Q: A lysine on a target loop sits between two acidic side chains of an antibody Fv. The target is a DUF736 domain-containing protein from Alphaproteobacteria.

Target sequence: MANALGYVRQNDNGNFEGTLTLGQKSSITIVANDNKTEENHPDFRVYSNQNGEIGAGWNRVGKTSGKPFVSLTLAHPSLSPRKVYVNLGQVKGKENKGTFALLWNPED

Starting Fv: VH: QITLKESGPTLVKPTQTLTLTCTFSGFSVSDKYFRGSWIRQPPGKALEWLALIAGNDYKLNNPSLKSRLTVTKDTSKNQVVLTMTNMDPVDTATYYCARLAVLRYFDYWGQGTLVTVSS VL: DIQMTQSPSSLSTSVGDRVTITCRASQGIFKDVAWYQQKPGKAPKLLIYEASYLQSGVASRFSGSGSGTDFTFTISSLQPEDVATYFCQQSYDLPLTFGQGTKLEIK

Backbone model:
């Protein structure tokens, strides 16, 4: 849809890999954060090959749908001076299993 | 254990250039997750963010200070360096270095160093 | 730039009391607020990030809440060691900006 900033595929280890376009196109990896030192640490770290770590992610449950999804917060000045909030949305269709759109979320 | 320590002059005359150094221990300034920052606090006033530098050498200054600021790294000494030109008495403050988390909060701070700008 | 306005500027209360400090942002900033404690002559210490997440090693009597423009920091039961200045910081937009601080004292 018009709000997709990019697409990622989830691989077998639970990480996501793909591209983000925000000004420039970047390769990104969303890596599961298996560190168990703190309960409130993010569930994912977001890495860009161009800019290193650019954000964090969490497993969420949709308020209306009740379905699980991953949310990201992106915070690197090369992307935007403001934080950018993104939800991973499952791309529809059998051929797109494991593929997620990076959907910009402008609402507070 | 991660620790930060500021060093540099405590007294500077107006128009001179201030150079401050922040030495990191327990974390590499070249690490891909590294973000260092400088923050100052004038006596009795709010903290003011000055600049950041990342492990990949990405840099950004607070635009309110325009080109007065230069931030660099010395990776051989594991240091971040702030240079501030044309010092003025209004720049009198305690200067802190801090580690900036990716979500833009400061999780480790140096002890701070007071810099007085006076004739 | 986003302005952060803290209230009150100072507060004097008794050990065991509940303390509430507020911060208002000049625009919506989601939950992008951190809270710091600064004792005299010392560096700031991070207590809370993302409005409500407690930093590792911070006592559970400290908490935060809020979203949008209005944020609250709470000490559930004031202890003698909590005498300090507390301030908020918005983490949403560059330049990063801080509240002016709230000086907390014990009667």
């Amino acid at each position: 849809m018009a709000n997709a900033l990019g697409y990622v595929r989830q691989n077998d280890n639970g990480n996501f890999e793909g591209t983000l376009t925000l000004g420039q196109k970047s390769s990104i990896t969303i890596v599961a954060n298996d560190n168990k030192t703190e309960e409130n640490h993010p569930d994912f770290r977001v890495y860009s090959n161009q800019n290193g770590e650019i954000g964090a992610g969490w497993n969420r449950v949709g308020k209306t749908s009740g379905k699980p999804f991953v949310s990201l917060t992106l915070a690197h000045p090369s992307l935007s001076p403001r934080k950018v909030y993104v939800n991973l949305g499952q791309v529809k269709g059998k051929e797109n299993k494991g593929t997620f759109a990076l959907l910009w979320n402008p609402e507070d | 254990q991660i620790t930060l320590k500021e060093s540099g002059p405590t007294l500077v005359k107006p128009t001179q250039t201030l150079t401050l150094t922040c030495t990191f221990s327990g974390f590499s300034v070249s690490d891909k997750y590294f973000r260092g920052s400088w923050i100052r606090q004038p006596p009795g006033k709010a903290l003011e963010w000055l600049a950041l530098i990342a492990g990949n050498d990405y840099k950004l200054n607070n635009p309110s200070l325009k080109s007065r600021l230069t931030v660099t790294k010395d990776t051989s000494k594991n240091q971040v360096v702030l240079t501030m030109t044309n010092m003025d008495p209004v720049d009198t403050a305690t200067y802190y270095c801090a580690r900036l988390a990716v979500l833009r909060y400061f999780d480790y701070w140096g002890q701070g160093t007071l810099v007085t700008v006076s004739s | 730039d986003i302005q952060m306005t803290q209230s009150p500027s100072s507060l004097s209360t008794s050990v065991g009391d509940r303390v509430t400090i507020t911060c208002r942002a000049s625009q919506g900033i989601f939950k992008d607020v951190a809270w710091y404690q600064q004792k005299p002559g010392k560096a700031p210490k991070l207590l809370i990030y993302e409005a409500s997440y407690l930093q590792s090693g911070v006592a559970s009597r400290f908490s935060g809440s809020g979203s949008g423009t209005d944020f609250t920091f709470t000490i559930s039961s004031l202890q003698p060691e909590d005498v300090a200045t507390y301030f908020c910081q918005q983490s949403y937009d560059l330049p990063l900006t801080f509240g002016q601080g709230t000086k907390l004292e014990i009667k």

How is that lysine held?

A: Target Lys83 forms salt bridges with LC Asp32 and LC Glu50. HC and LC mark the binder's heavy and light chains, each numbered sequentially. All structures and binding effects here are computed predictions, not laboratory measurements.

Q: Is the LC L94F variant expected to keep, gain or lose binding?

A: It is expected to lose binding. In CDR-L3, Leu94 rests against target Pro77 and shares a backbone hydrogen bond with target Pro81. The phenylalanine variant cannot be placed reliably, so the cause is unclear.

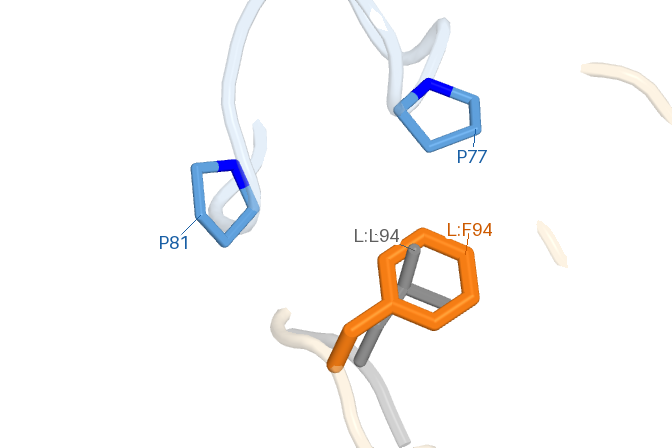
LC L94F beside target Pro77 and Pro81, with the old side chain gray, the new one orange and target residues blue. Dashes in these pictures mark polar contacts in a single prediction; some don't hold up in repeat predictions, and the text doesn't count them.

Q: Does LC Y92D weaken or strengthen predicted binding?

A: It is predicted to weaken it. LC Tyr92 lies against target Arg82 and Lys83, bonding backbone to backbone with the latter. Aspartate yields no dependable pose; its complementary charge may not repay the lost packing surface.

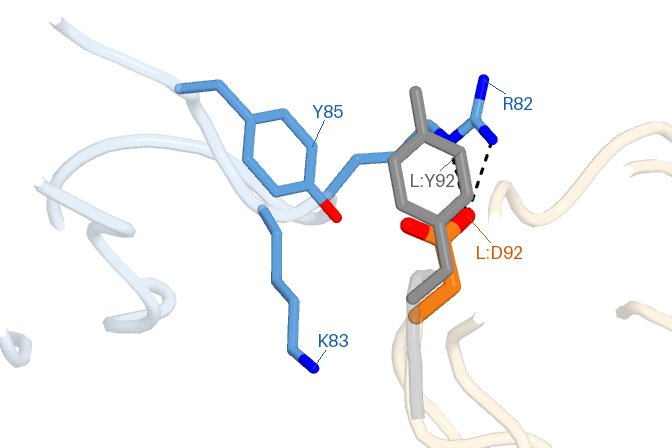
LC Y92D with target Arg82, Lys83 and Tyr85.

Q: Relative to the incumbent, still the starting design, would HC Y58R be expected to raise or lower binding?

A: Lower it, most likely. In CDR-H2, Tyr58 contacts target His76 and Pro77. Aromatic rings stack well on proline, a fit arginine may lack, though this variant's pose is uncertain.

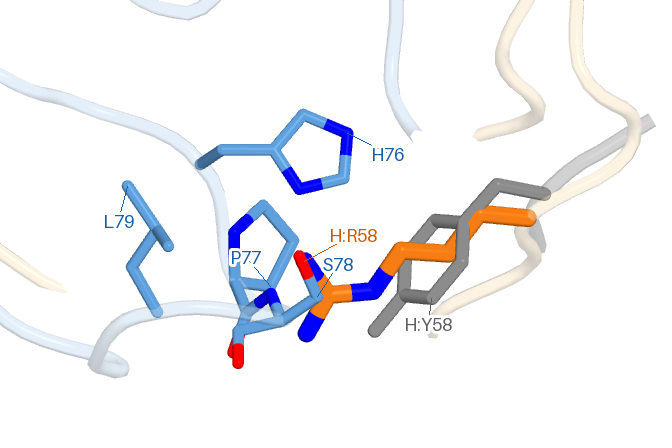
HC Y58R laid onto the earlier design's pose, with target His76, Pro77, Ser78 and Leu79.

Q: Is LC L94Y predicted to keep, gain or lose binding?

A: It is expected to lose binding. Leucine's contacts with target Pro77 and Pro81 give way to an unresolved arrangement. Neither aromatic replacement suits the starting design, which remains the incumbent.

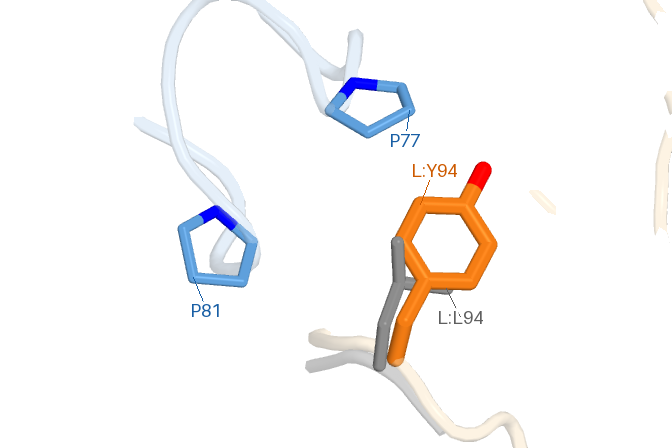
LC L94Y laid onto the earlier design's pose, with target Pro77 and Pro81.

Q: Does LC Y53T weaken or strengthen modelled binding?

A: It strengthens predicted binding and is carried forward. This CDR-L2 position touches target Asn40 before and after, while LC Tyr92 gains contact with target Tyr85. A small polar side chain may fit better beside the asparagine.

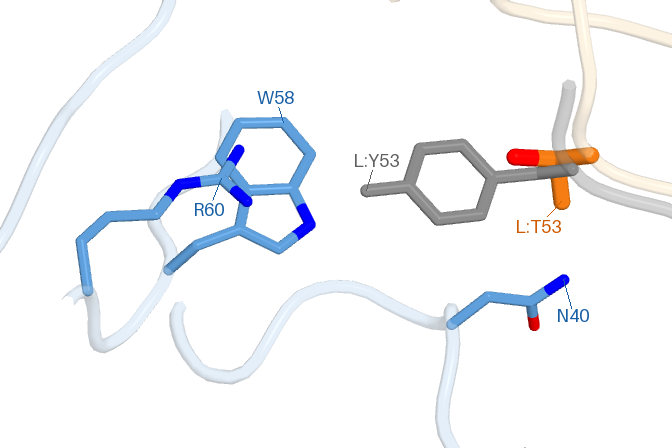
LC Y53T with target Asn40, Trp58 and Arg60.

Q: Against that incumbent, would LC T53W be expected to raise or lower binding?

A: Lower it, most likely, so threonine stays. Tryptophan keeps target Asn40 and reaches target Trp58, but HC Leu103 loses target Ala56 and LC Tyr92 loses target Tyr85. The bulk may shift the fit elsewhere.

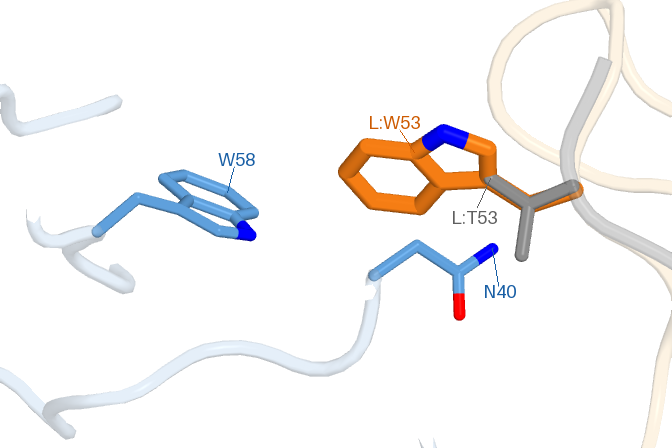
LC T53W with target Asn40 and Trp58.

Q: Is HC L60P expected to keep, gain or lose binding?

A: Likely to lose a great deal. HC Leu60 leans on target Pro77, and no trustworthy pose emerges after the replacement. Proline shortens the side chain and removes a backbone hydrogen-bond donor, possibly distorting CDR-H2.

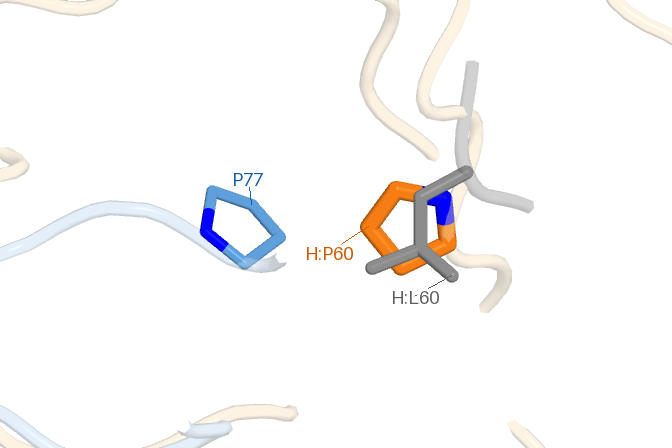
HC L60P with target Pro77.

Q: Does HC R104N weaken or strengthen computed binding?

A: It sharply weakens predicted binding. In CDR-H3, Arg104 lies against target Ala75 and hydrogen-bonds to the backbone of target Pro81. Asparagine is probably too short to do the same, though the variant has no reliable placement.

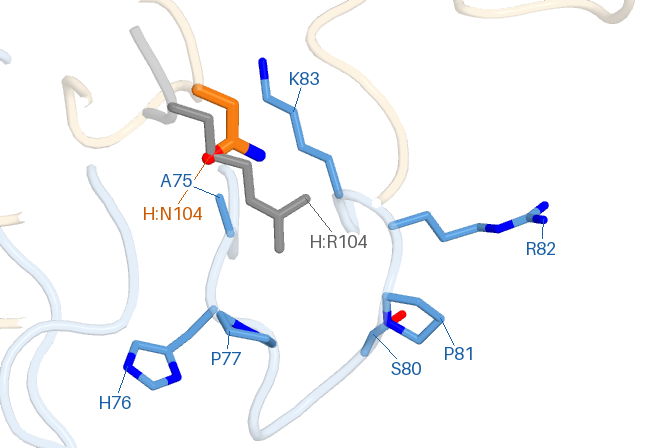
HC R104N with target Ala75, Ser80, Pro81 and Lys83 among the residues drawn.

Q: Would LC S91R raise or lower predicted binding?

A: Lower it greatly, most likely. LC Ser91 hydrogen-bonds to target Lys83 through both backbone and side chain. The variant's pose is uncertain, but arginine could crowd and repel that lysine.

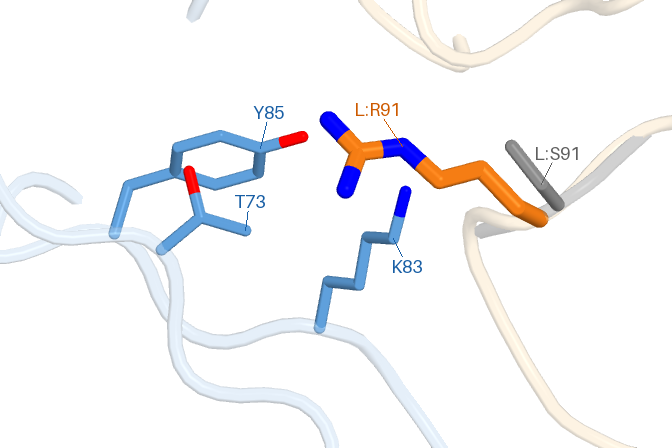
LC S91R laid onto the earlier design's pose, with target Thr73, Lys83 and Tyr85.

Q: Is LC Y92L expected to keep, gain or lose binding?

A: Likely to keep it, and the incumbent retains tyrosine. Leucine gives up target Tyr85 but preserves the packing on target Arg82 and Lys83 and the backbone bond. Given the aspartate result, nonpolar bulk seems to matter more than a ring.

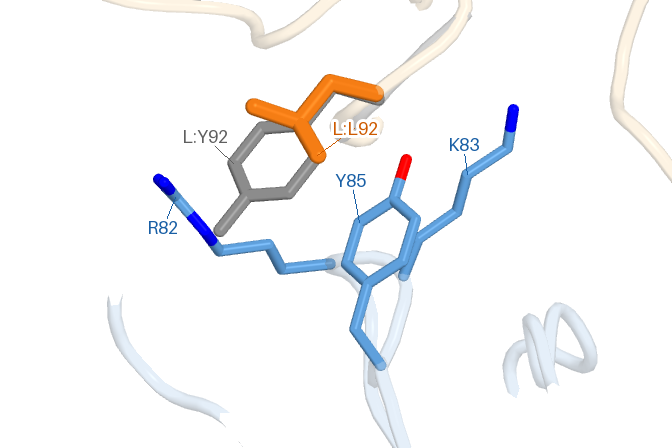
LC Y92L with target Arg82, Lys83 and Tyr85.

Q: With LC Thr53 in place, does LC L94F weaken or strengthen modelled binding?

A: This time it strengthens predicted binding and joins the incumbent. Like leucine, phenylalanine touches target Pro77 and Pro81 and keeps the backbone bond. Elsewhere, HC Tyr33 and HC Asn56 gain hydrogen bonds to target Arg45 and Asn51 respectively, while LC Ser91 loses its side-chain bond to target Lys83. Only LC Y53T separates this step from the earlier attempt, and the local contacts do not explain the reversal.

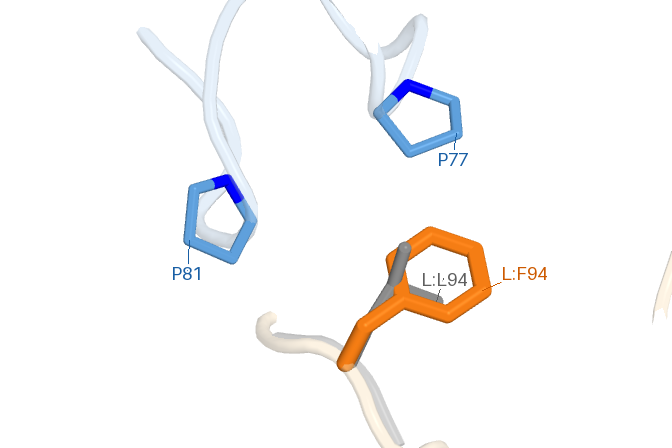
LC L94F with target Pro77 and Pro81.

Q: Would HC R35K be expected to raise or lower binding?

A: Raise it, most likely, and it is kept. In CDR-H1, arginine hydrogen-bonds to the backbone of target Glu53, whereas lysine settles against target His76. HC Tyr33 also loses its bond to target Arg45. The slimmer cation may fit better, but the contacts offer no clear reason.

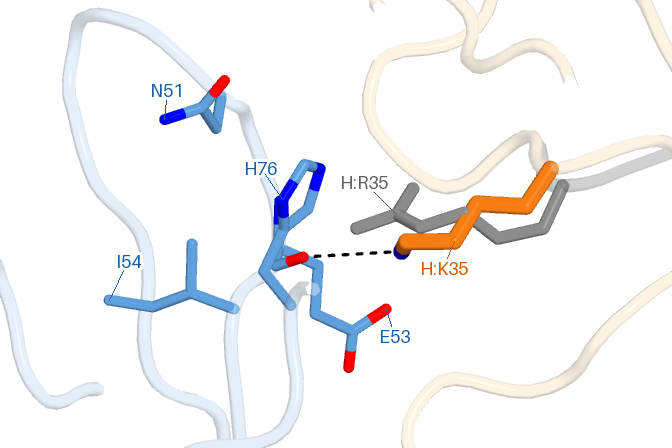
HC R35K with target Asn51, Glu53, Ile54 and His76.

Q: Is LC S91Y expected to keep, gain or lose binding?

A: Likely to lose heavily. Serine still makes its backbone bond to target Lys83, while tyrosine gives no credible pose. Since charged and neutral large residues both fare badly, space is probably the limit.

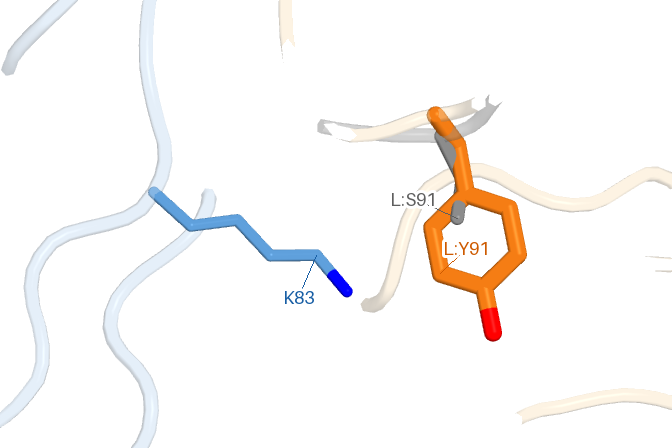
LC S91Y with target Lys83.

Q: Does HC K35A weaken or strengthen computed binding?

A: It is predicted to weaken it, so lysine stays. Alanine loses target His76 and finds no lasting partner, and HC Asn56 and HC Val102 let go of target Gln50 and Gly55 respectively. Length, charge or both appear useful here.

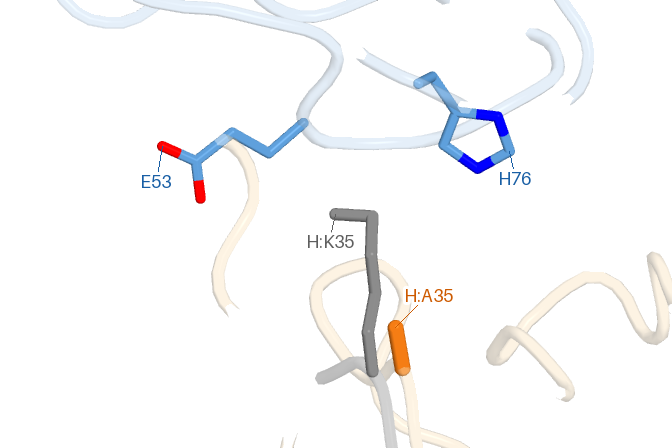
HC K35A with target Glu53 and His76.

Q: Would LC F30R raise or lower predicted binding?

A: Raise it, most likely, making a new incumbent. In CDR-L1, phenylalanine contacts target Tyr85, Glu107 and Asp108. Arginine keeps the first two and adds a hydrogen bond to the backbone of target Asn105, and its charge plausibly suits this acidic tail. LC Ser91 also regains its side-chain bond to target Lys83, though HC Lys35 leaves target His76.

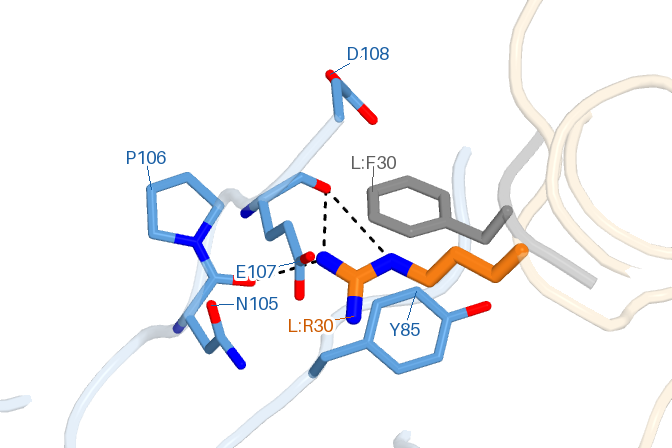
LC F30R with target Tyr85, Asn105, Pro106, Glu107 and Asp108.

Q: Is LC R30I expected to keep, gain or lose binding?

A: A large loss is predicted, so arginine stays. Isoleucine holds only target Tyr85, giving up target Glu107 and the bond to target Asn105. A short, branched hydrocarbon apparently lacks the reach and polarity for the tail.

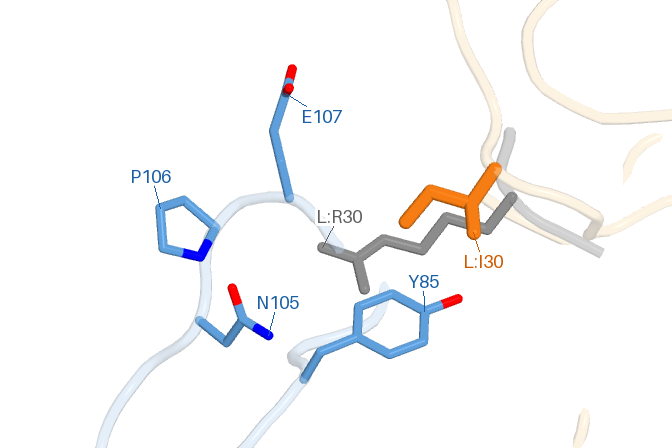
LC R30I with target Tyr85, Asn105, Pro106 and Glu107.

Q: Which design is best overall?

A: The one carrying HC R35K + LC F30R + LC Y53T + LC L94F, which is predicted to bind far better than the start, with a confidently modelled interface.

Its sequence: VH: QITLKESGPTLVKPTQTLTLTCTFSGFSVSDKYFKGSWIRQPPGKALEWLALIAGNDYKLNNPSLKSRLTVTKDTSKNQVVLTMTNMDPVDTATYYCARLAVLRYFDYWGQGTLVTVSS VL: DIQMTQSPSSLSTSVGDRVTITCRASQGIRKDVAWYQQKPGKAPKLLIYEASTLQSGVASRFSGSGSGTDFTFTISSLQPEDVATYFCQQSYDFPLTFGQGTKLEIK

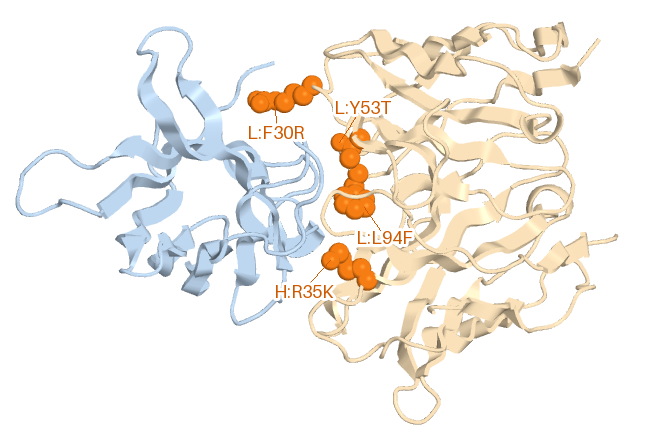
The whole final complex, with the target pale blue, the binder pale orange and side chains that differ from the start as orange spheres.

Q: What does this target want from a binder?

A: The predictions favor enclosing target Lys83 with acidic LC Asp32 and LC Glu50 and a small LC Ser91, with tyrosine or leucine at LC 92. They favor arginine at HC 104 to reach the backbone of the same loop, and at LC 30 to meet the acidic tail. HC Val102 and HC Leu103 cover the target's strands, although neither is varied here.

Around target Pro77, the preference is for HC Tyr58, HC Lys35 and a hydrophobic LC 94, where phenylalanine helps only in the background containing LC Thr53. That compact threonine is favored over large rings beside target Asn40. The predictions argue most strongly against bulk at LC 91, proline at HC 60, asparagine at HC 104 and isoleucine at LC 30, and also against aspartate at LC 92, arginine at HC 58 and alanine at HC 35.